Scientist: The target is a bacterial S-adenosylmethionine decarboxylase proenzyme, precursor of an enzyme in polyamine synthesis. The site is mostly helical, taking in Pro22 to Leu33 and Val93 to Ala97, with Ile39 in a loop.

The target sequence is MSFAGTHLLIDLSGAENLDDLPAIETALKEAALAGGATILNSDLHHFEPNGGVSGVVILAESHITIHTWPEKGFAALDVFMCGECDPYKSIPVLKRAFKPTAIQVSESRRGLQV

The starting nanobody is QVQLQESGGGLVQAGGSLRLSCTYSGQISRIFAMGWFRQAPGKERETVATILKYSGDTQYADAVKGRFTISRDNAKDTVYLEMNSLKPEDTAVYYCASGEYRGGKIVPVNWGQGTQVTVSS

Here is the predicted structure of the unmutated complex.
């Protein structure tokens, strides 16, 4: 491969469990492990009851980020992984955890000239 | 805290089957995995089987592979251990535990009181 990593932008619509910080953190960590990644740290913030969660899970292979809007049933994620990791394997975990009615995924190959 | 209650233990003849149940409740959002453990008299507690919360991926001790099946019912907040082809060496107190991801690994955090399984020859 002639690029540094695969970056997925993932929109979850009609989703559940978007204000439960411990459950969100658990879901992101399991999603990272499903992609074959190594978890280094995480930092997530809960904005007040029903205010949503914003956060990051730092991986040896890059990161996963999330921001949720519980009032809209919407979550925006990015899953960025390099090396032998496969960020598409994170998607089934995210679907089971958040139970969205629709999902949109965009892929960017980062670092094509490196 | 997570509260765990096992049931389904008992006396069974070798070659028989038994199903253990574990109902969990409380602050379950941090649960990363559920597991069954066992402890025979005079021995250390050992892992029998585990199941991840979202993927459902399972792991089994070598001694029980092909004979035991862990499963869960999320609607009932219950995890099961189906035990088939039971042997006298399966005799032990069986414990349900909830696990969390800490320090790069899944560690047991909360434990049930245990249920006795006795397999007679």
């Amino acid at each position: 491969m002639s690029f540094a990593g695969t970056h997925l932008l993932i929109d979850l619509s009609g989703a559940e469990n978007l204000d439960d910080l411990p459950a969100i953190e658990t879901a992101l960590k399991e999603a990272a492990l499903a992609g074959g990644a190594t978890i280094l740290n995480s930092d997530l913030h809960h904005f007040e009851p029903n205010g949503g969660v914003s956060g990051v899970v730092i991986l040896a292979e890059s990161h996963i980020t999330i921001h949720t809007w519980p009032e809209k049933g919407f979550a925006a994620l990015d899953v960025f992984m390099c090396g032998e990791c496969d960020p598409y394997k994170s998607i089934p975990v995210l679907k089971r955890a958040f139970k969205p009615t629709a999902i949109q995924v965009s892929e960017s190959r980062r670092g094509l000239q490196v | 805290q997570v509260q765990l209650q096992e049931s389904g233990g008992g006396l069974v003849q070798a070659g028989g089957s038994l199903r253990l149940s574990c109902t969990y409740s409380g602050q379950i959002s941090r649960i990363f995995a559920m597991g069954w453990f066992r402890q025979a008299p005079g021995k250390e507690r050992e892992t029998v089987a585990t199941i991840l919360k979202y993927s459902g991926d399972t792991q089994y001790a070598d001694a029980v592979k092909g004979r035991f099946t862990i499963s869960r019912d999320n609607a009932k907040d219950t995890v099961y251990l189906e035990m088939n082809s039971l042997k006298p060496e399966d005799t032990a107190v069986y414990y349900c535990a909830s696990g969390e991801y800490r320090g790069g690994k899944i560690v047991p955090v909360n434990w049930g009181q245990g249920t006795q399984v006795t397999v007679s020859s």

How do they meet, numbering each chain sequentially?

Colleague: The nanobody's Phe32, in CDR1, lies against the target's Thr26, Lys29, Glu30 and Leu33, with its Ser29 and Arg30 near target Pro22. From CDR2, Leu52, Tyr54 and Ser55 gather around target Glu30. From CDR3, Tyr101 meets target Leu33 and Ile39. These structures, and every verdict on binding, are computed rather than measured. Each variant is compared with its parent, the best design so far.

Scientist: What happens with phenylalanine in place of the nanobody's Ser29 and tyrosine in place of Leu52?

Colleague: The variant scores far below the parent, with no reliable placement on the target. Ser29 hydrogen-bonds to target Asp20 and Thr26, and Leu52 rests against target Glu30. Either new ring might crowd the interface.

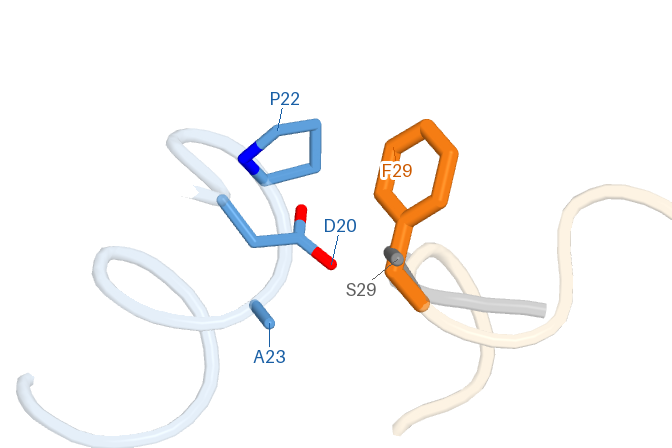
Phenylalanine in place of Ser29, overlaid on the parent's pose near Asp20, Pro22 and Ala23, with the old side chain gray, the new orange and target residues blue. Only one of the repeated predictions is pictured each time, with dashes for its possible hydrogen bonds; the text goes by what most predictions agree on, which may be fewer bonds.

Scientist: And leucine in place of Ile31, with serine in place of Tyr54?

Colleague: That also falls far below, and its position is uncertain. Ile31 only grazes target Thr26, whereas Tyr54 contacts the target's Thr26, Ala27, Glu30 and Ala97. Losing that broad ring is the likelier cause, though the two substitutions aren't separated.

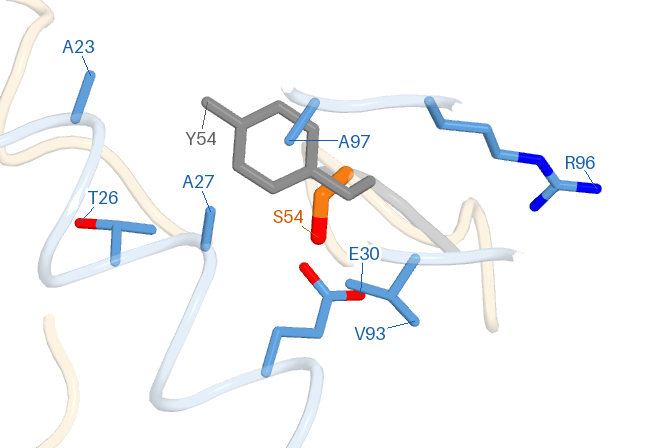
Serine in place of Tyr54, overlaid on the parent's pose near Thr26, Ala27, Glu30 and Ala97.

Scientist: What about glycine in place of Tyr54, alone?

Colleague: It scores far below the parent, with no dependable pose, and this time Tyr54 is isolated. Glycine could in principle keep the backbone hydrogen bonds to target Glu30 and Arg96, so the side chain seems necessary, to cover the helices or steady the loop.

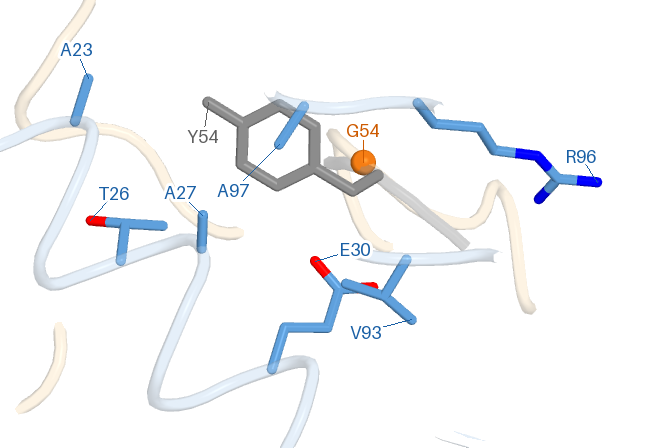
Glycine in place of Tyr54, overlaid on the parent's pose near Thr26, Glu30, Arg96 and Ala97.

Scientist: Suppose CDR2 has arginine in place of Lys53 and alanine in place of Asp57.

Colleague: This scores above the parent and takes over that role. The contacts don't explain it: arginine, like lysine, only brushes target Thr26 and Glu30, and position 57 makes no lasting contact either way. Removing a negative charge might ease the approach to Glu30, but neither substitution can be credited alone.

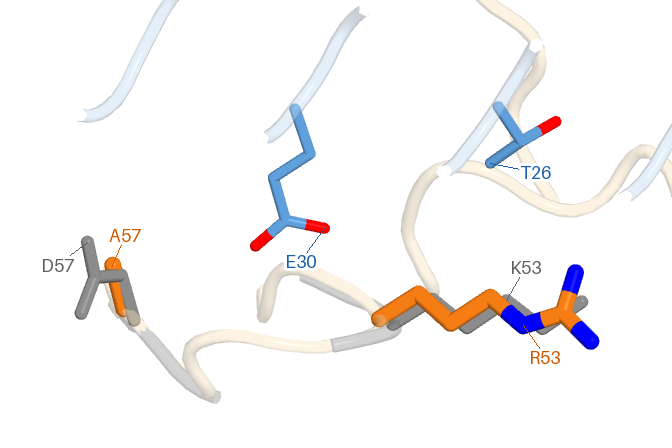
Arginine in place of Lys53 and alanine in place of Asp57, with target Thr26 and Glu30.

Scientist: From there, what does glycine in place of Ser29 do?

Colleague: It lifts the score above the parent's and is carried forward. In the parent, Ser29 hydrogen-bonds to target Asp20 and touches Ala23. Glycine gives up both but restores a backbone hydrogen bond to target Thr26 seen in the starting design. Its flexibility may let CDR1 settle against the helix.

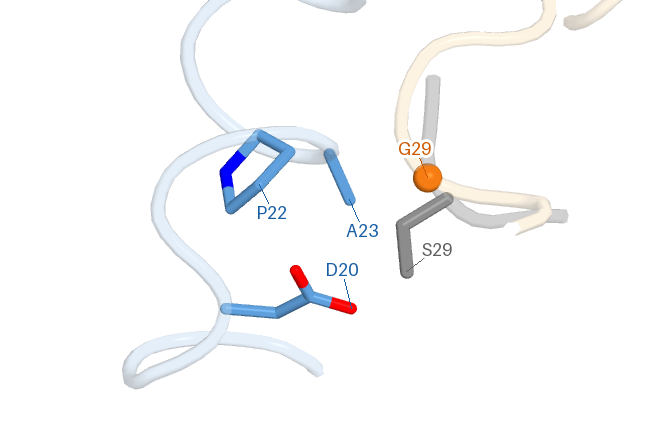
Glycine in place of Ser29, near target Asp20, Pro22 and Ala23.

Scientist: How about lysine in place of Arg53, and asparagine in place of Ser55?

Colleague: The pair lands far below the parent, without a convincing pose. Ser55 hydrogen-bonds to target Glu30 through its side chain, and to Glu30 and Arg96 through its backbone. Lys53 is compatible with the starting pose, so I suspect asparagine fits this network poorly.

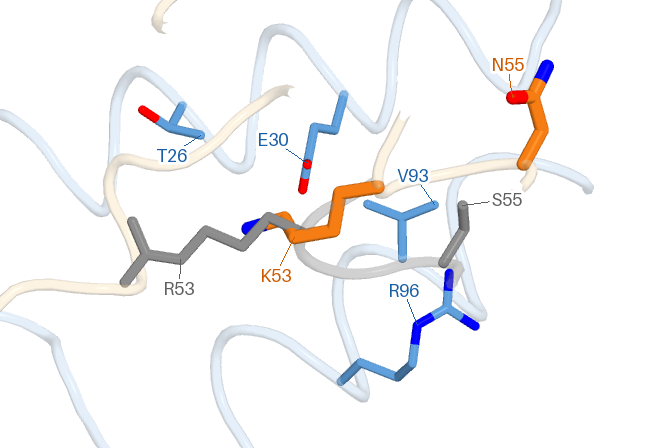
Lysine in place of Arg53 and asparagine in place of Ser55, with target Thr26, Glu30, Val93 and Arg96.

Scientist: And valine in place of Gly29, with tyrosine in place of Arg53?

Colleague: Far below the parent, with no trustworthy placement. Branched valine could disturb the backbone bond to target Thr26, while tyrosine removes a positive charge near target Glu30. Either could be responsible.

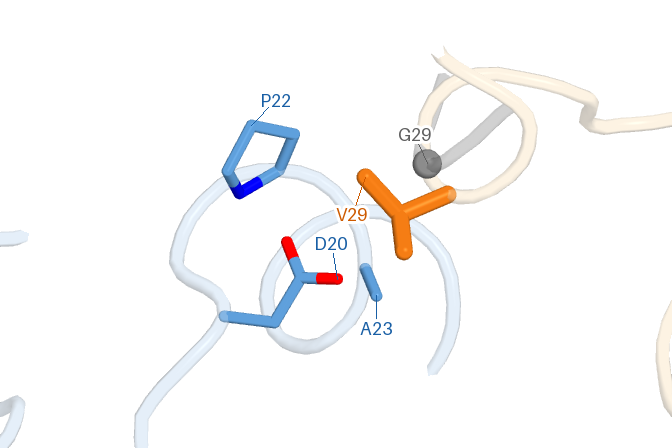
Valine in place of Gly29, overlaid on the parent's pose near Asp20, Pro22 and Ala23.

Scientist: In CDR3, what about asparagine in place of Gly103?

Colleague: It scores level with the parent, which stays. Neither residue keeps contact with the target, so the added amide apparently has nothing to offer or obstruct.

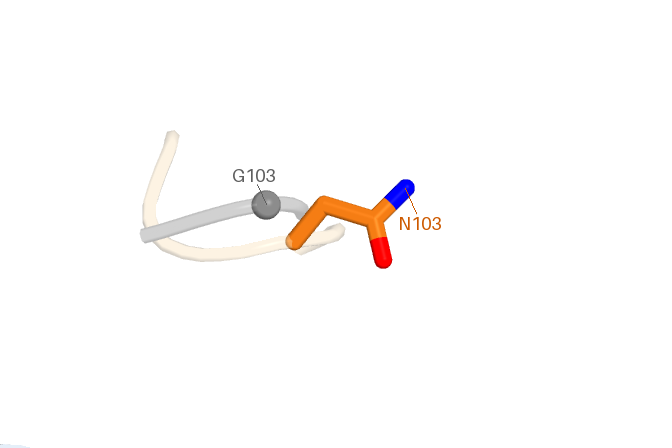
Asparagine in place of Gly103, with no target residue close enough to show.

Scientist: And valine in place of Ile31?

Colleague: The score is about unchanged, so isoleucine remains. Both branched, nonpolar residues just skim target Thr26, and one carbon fewer seems to matter little.

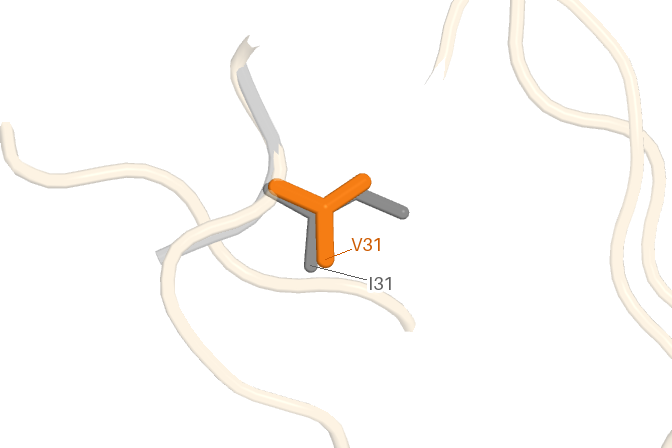
Valine in place of Ile31, with no target residue near enough to draw.

Scientist: What comes of methionine in place of Arg30 and phenylalanine in place of Tyr101?

Colleague: That variant scores below the parent. Methionine settles against target Pro22, which arginine hardly reaches in the parent, and phenylalanine keeps the contacts with target Leu33 and Ile39. The contacts therefore don't explain the drop; the lost charge or hydroxyl might matter.

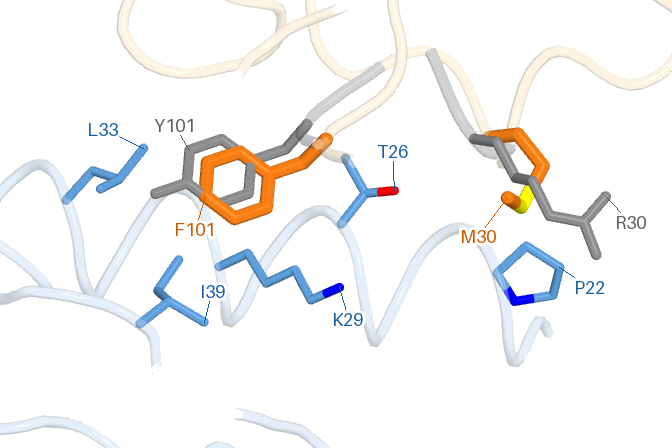
Methionine in place of Arg30 and phenylalanine in place of Tyr101, with target Pro22, Thr26, Leu33 and Ile39.

Scientist: How does serine in place of Phe32 fare, with phenylalanine in place of Tyr54?

Colleague: It scores far below the parent. Serine trades the ring's contacts with the target's Thr26, Lys29, Glu30 and Leu33 for a hydrogen bond to Thr26. Phe54 keeps most of tyrosine's contacts, including the backbone bonds. Elsewhere, Arg53 engages the helix more, but Gly29 loses its bond to target Thr26, and Tyr101 shifts from target Ile39 to Lys29. Losing Phe32's nonpolar surface looks the likelier cause, though it isn't isolated.

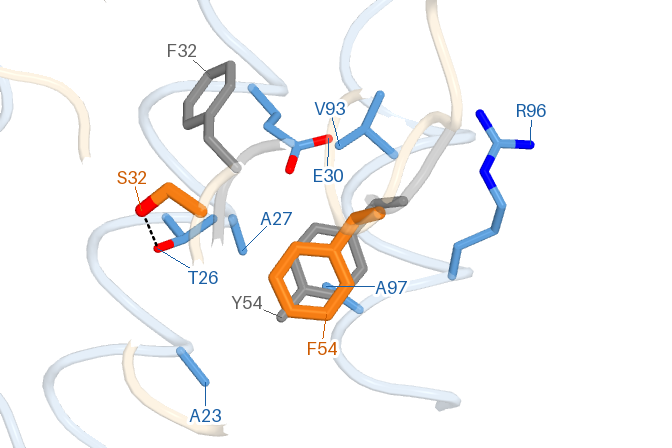
Serine in place of Phe32 and phenylalanine in place of Tyr54, with target Thr26, Ala27, Glu30 and Ala97.

Scientist: What about threonine in place of Ser55 and methionine in place of Tyr101?

Colleague: Together they score below the parent. Threonine keeps the bonds to target Glu30 and adds packing there, but loses the backbone bond to Arg96. Methionine keeps target Ile39 and gives up Leu33 for packing and a backbone bond at Lys29. Tyr54 also shifts from target Thr26 toward Val93. The new contacts apparently don't repay the lost ones.

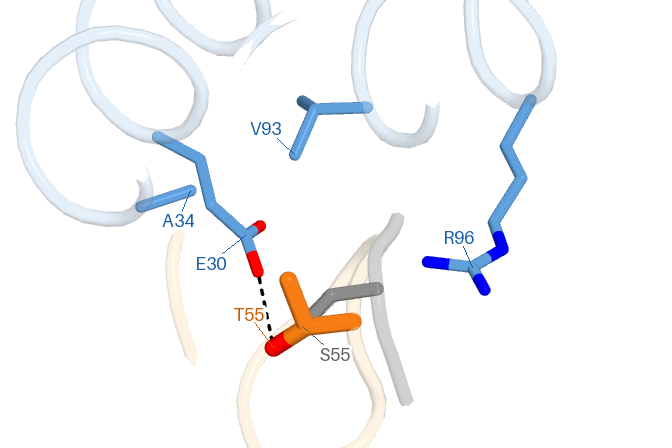
Threonine in place of Ser55, near target Glu30, Ala34, Val93 and Arg96.

Scientist: And isoleucine in place of Tyr54, with phenylalanine in place of Ser55?

Colleague: The result is far below the parent, and no pose is well supported. Isoleucine lacks the flat ring that spans the target's helices, and phenylalanine has no hydroxyl to offer target Glu30. Both losses could contribute.

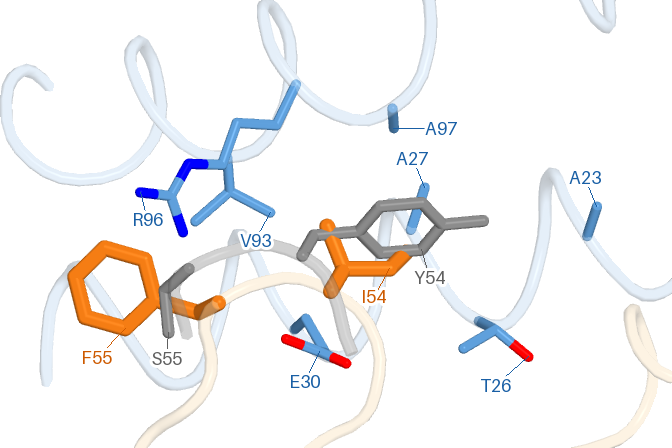
Isoleucine in place of Tyr54 and phenylalanine in place of Ser55, with target Thr26, Ala27, Glu30 and Arg96.

Scientist: What if there is lysine in place of Tyr54 and phenylalanine in place of Tyr101?

Colleague: It drops far below the parent and cannot be placed reliably. Phe101 retains a pose when paired with Met30, which points toward lysine. A flexible, charged chain probably suits target Ala27 and Ala97 poorly, especially beside the positive Arg96.

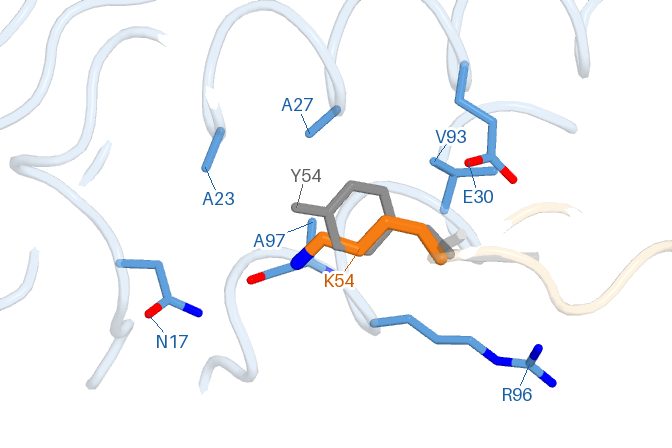
Lysine in place of Tyr54, overlaid on the parent's pose near Ala27, Glu30, Arg96 and Ala97.

Scientist: And serine in place of the nanobody's Arg30?

Colleague: That roughly ties with the parent, which is kept. Both residues make only glancing contact with target Pro22 and Thr26, and Tyr54 loses its backbone bond to target Arg96 without evident cost. Arginine's charge seems dispensable, so charge loss is an unlikely explanation for the Met30 variant's drop.

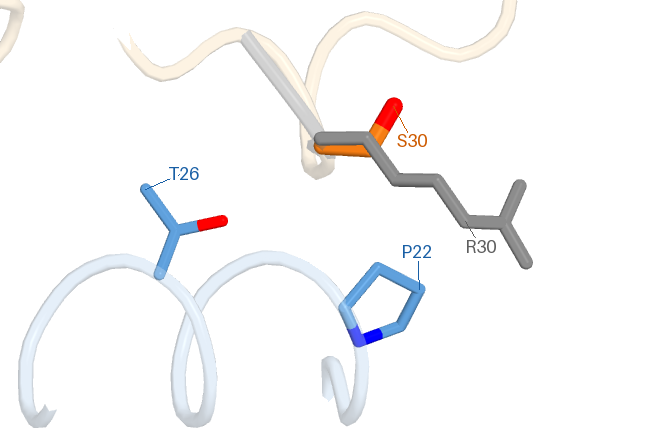
Serine in place of Arg30, near target Pro22 and Thr26.

Scientist: What about tyrosine in place of Phe32 and threonine in place of Arg53?

Colleague: This variant scores far below the parent, with no credible pose. An added hydroxyl may be hard to accommodate where Phe32 lies among the target's Thr26, Lys29, Glu30 and Leu33. But threonine also removes the positive charge near Glu30, so the cause stays open.

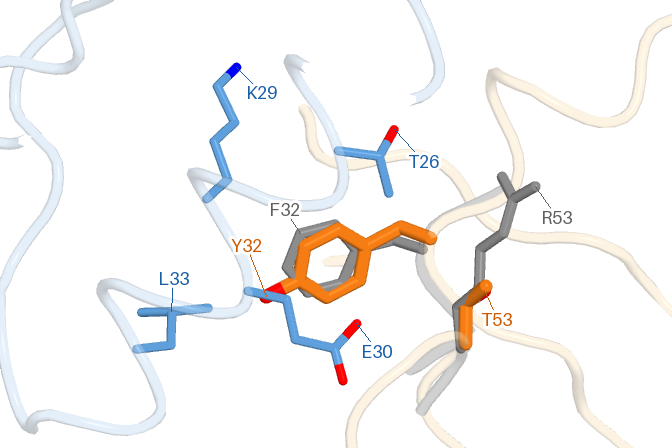
Tyrosine in place of Phe32 and threonine in place of Arg53, with target Thr26, Lys29, Glu30 and Leu33.

Scientist: Which design comes out best overall?

Colleague: The one carrying Gly29, Arg53 and Ala57. It scores far above the starting nanobody, though its predicted interface is only moderately confident.

Its sequence is QVQLQESGGGLVQAGGSLRLSCTYSGQIGRIFAMGWFRQAPGKERETVATILRYSGATQYADAVKGRFTISRDNAKDTVYLEMNSLKPEDTAVYYCASGEYRGGKIVPVNWGQGTQVTVSS

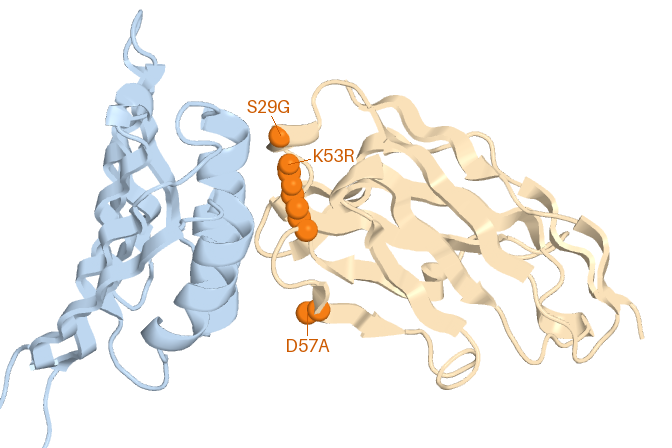
The whole final complex, with the target pale blue, the nanobody pale orange and side chains that differ from the start as orange spheres.

Scientist: So what does this target want from a binder?

Colleague: The predictions favor rings laid against its helices: Phe32 across target Thr26 to Leu33, Tyr54 reaching from target Ala27 to Ala97, and Tyr101 over target Leu33 and Ile39. Around target Glu30, they favor a small hydrogen-bonding serine at nanobody position 55, with Leu52 alongside. Glycine is preferred at position 29, where the backbone bonds to target Thr26, and Arg53 and Ala57 are supported as a pair. Ser30, Val31 and Asn103 are each tolerated without predicted gain.

Avoid stripping the ring from position 54, the clearest lesson. Bulk at 29, 52 or 55, replacement of Phe32 or Tyr101, and an uncharged residue at 53 also accompany weaker predicted binding, though only in paired substitutions, so those cautions are less certain.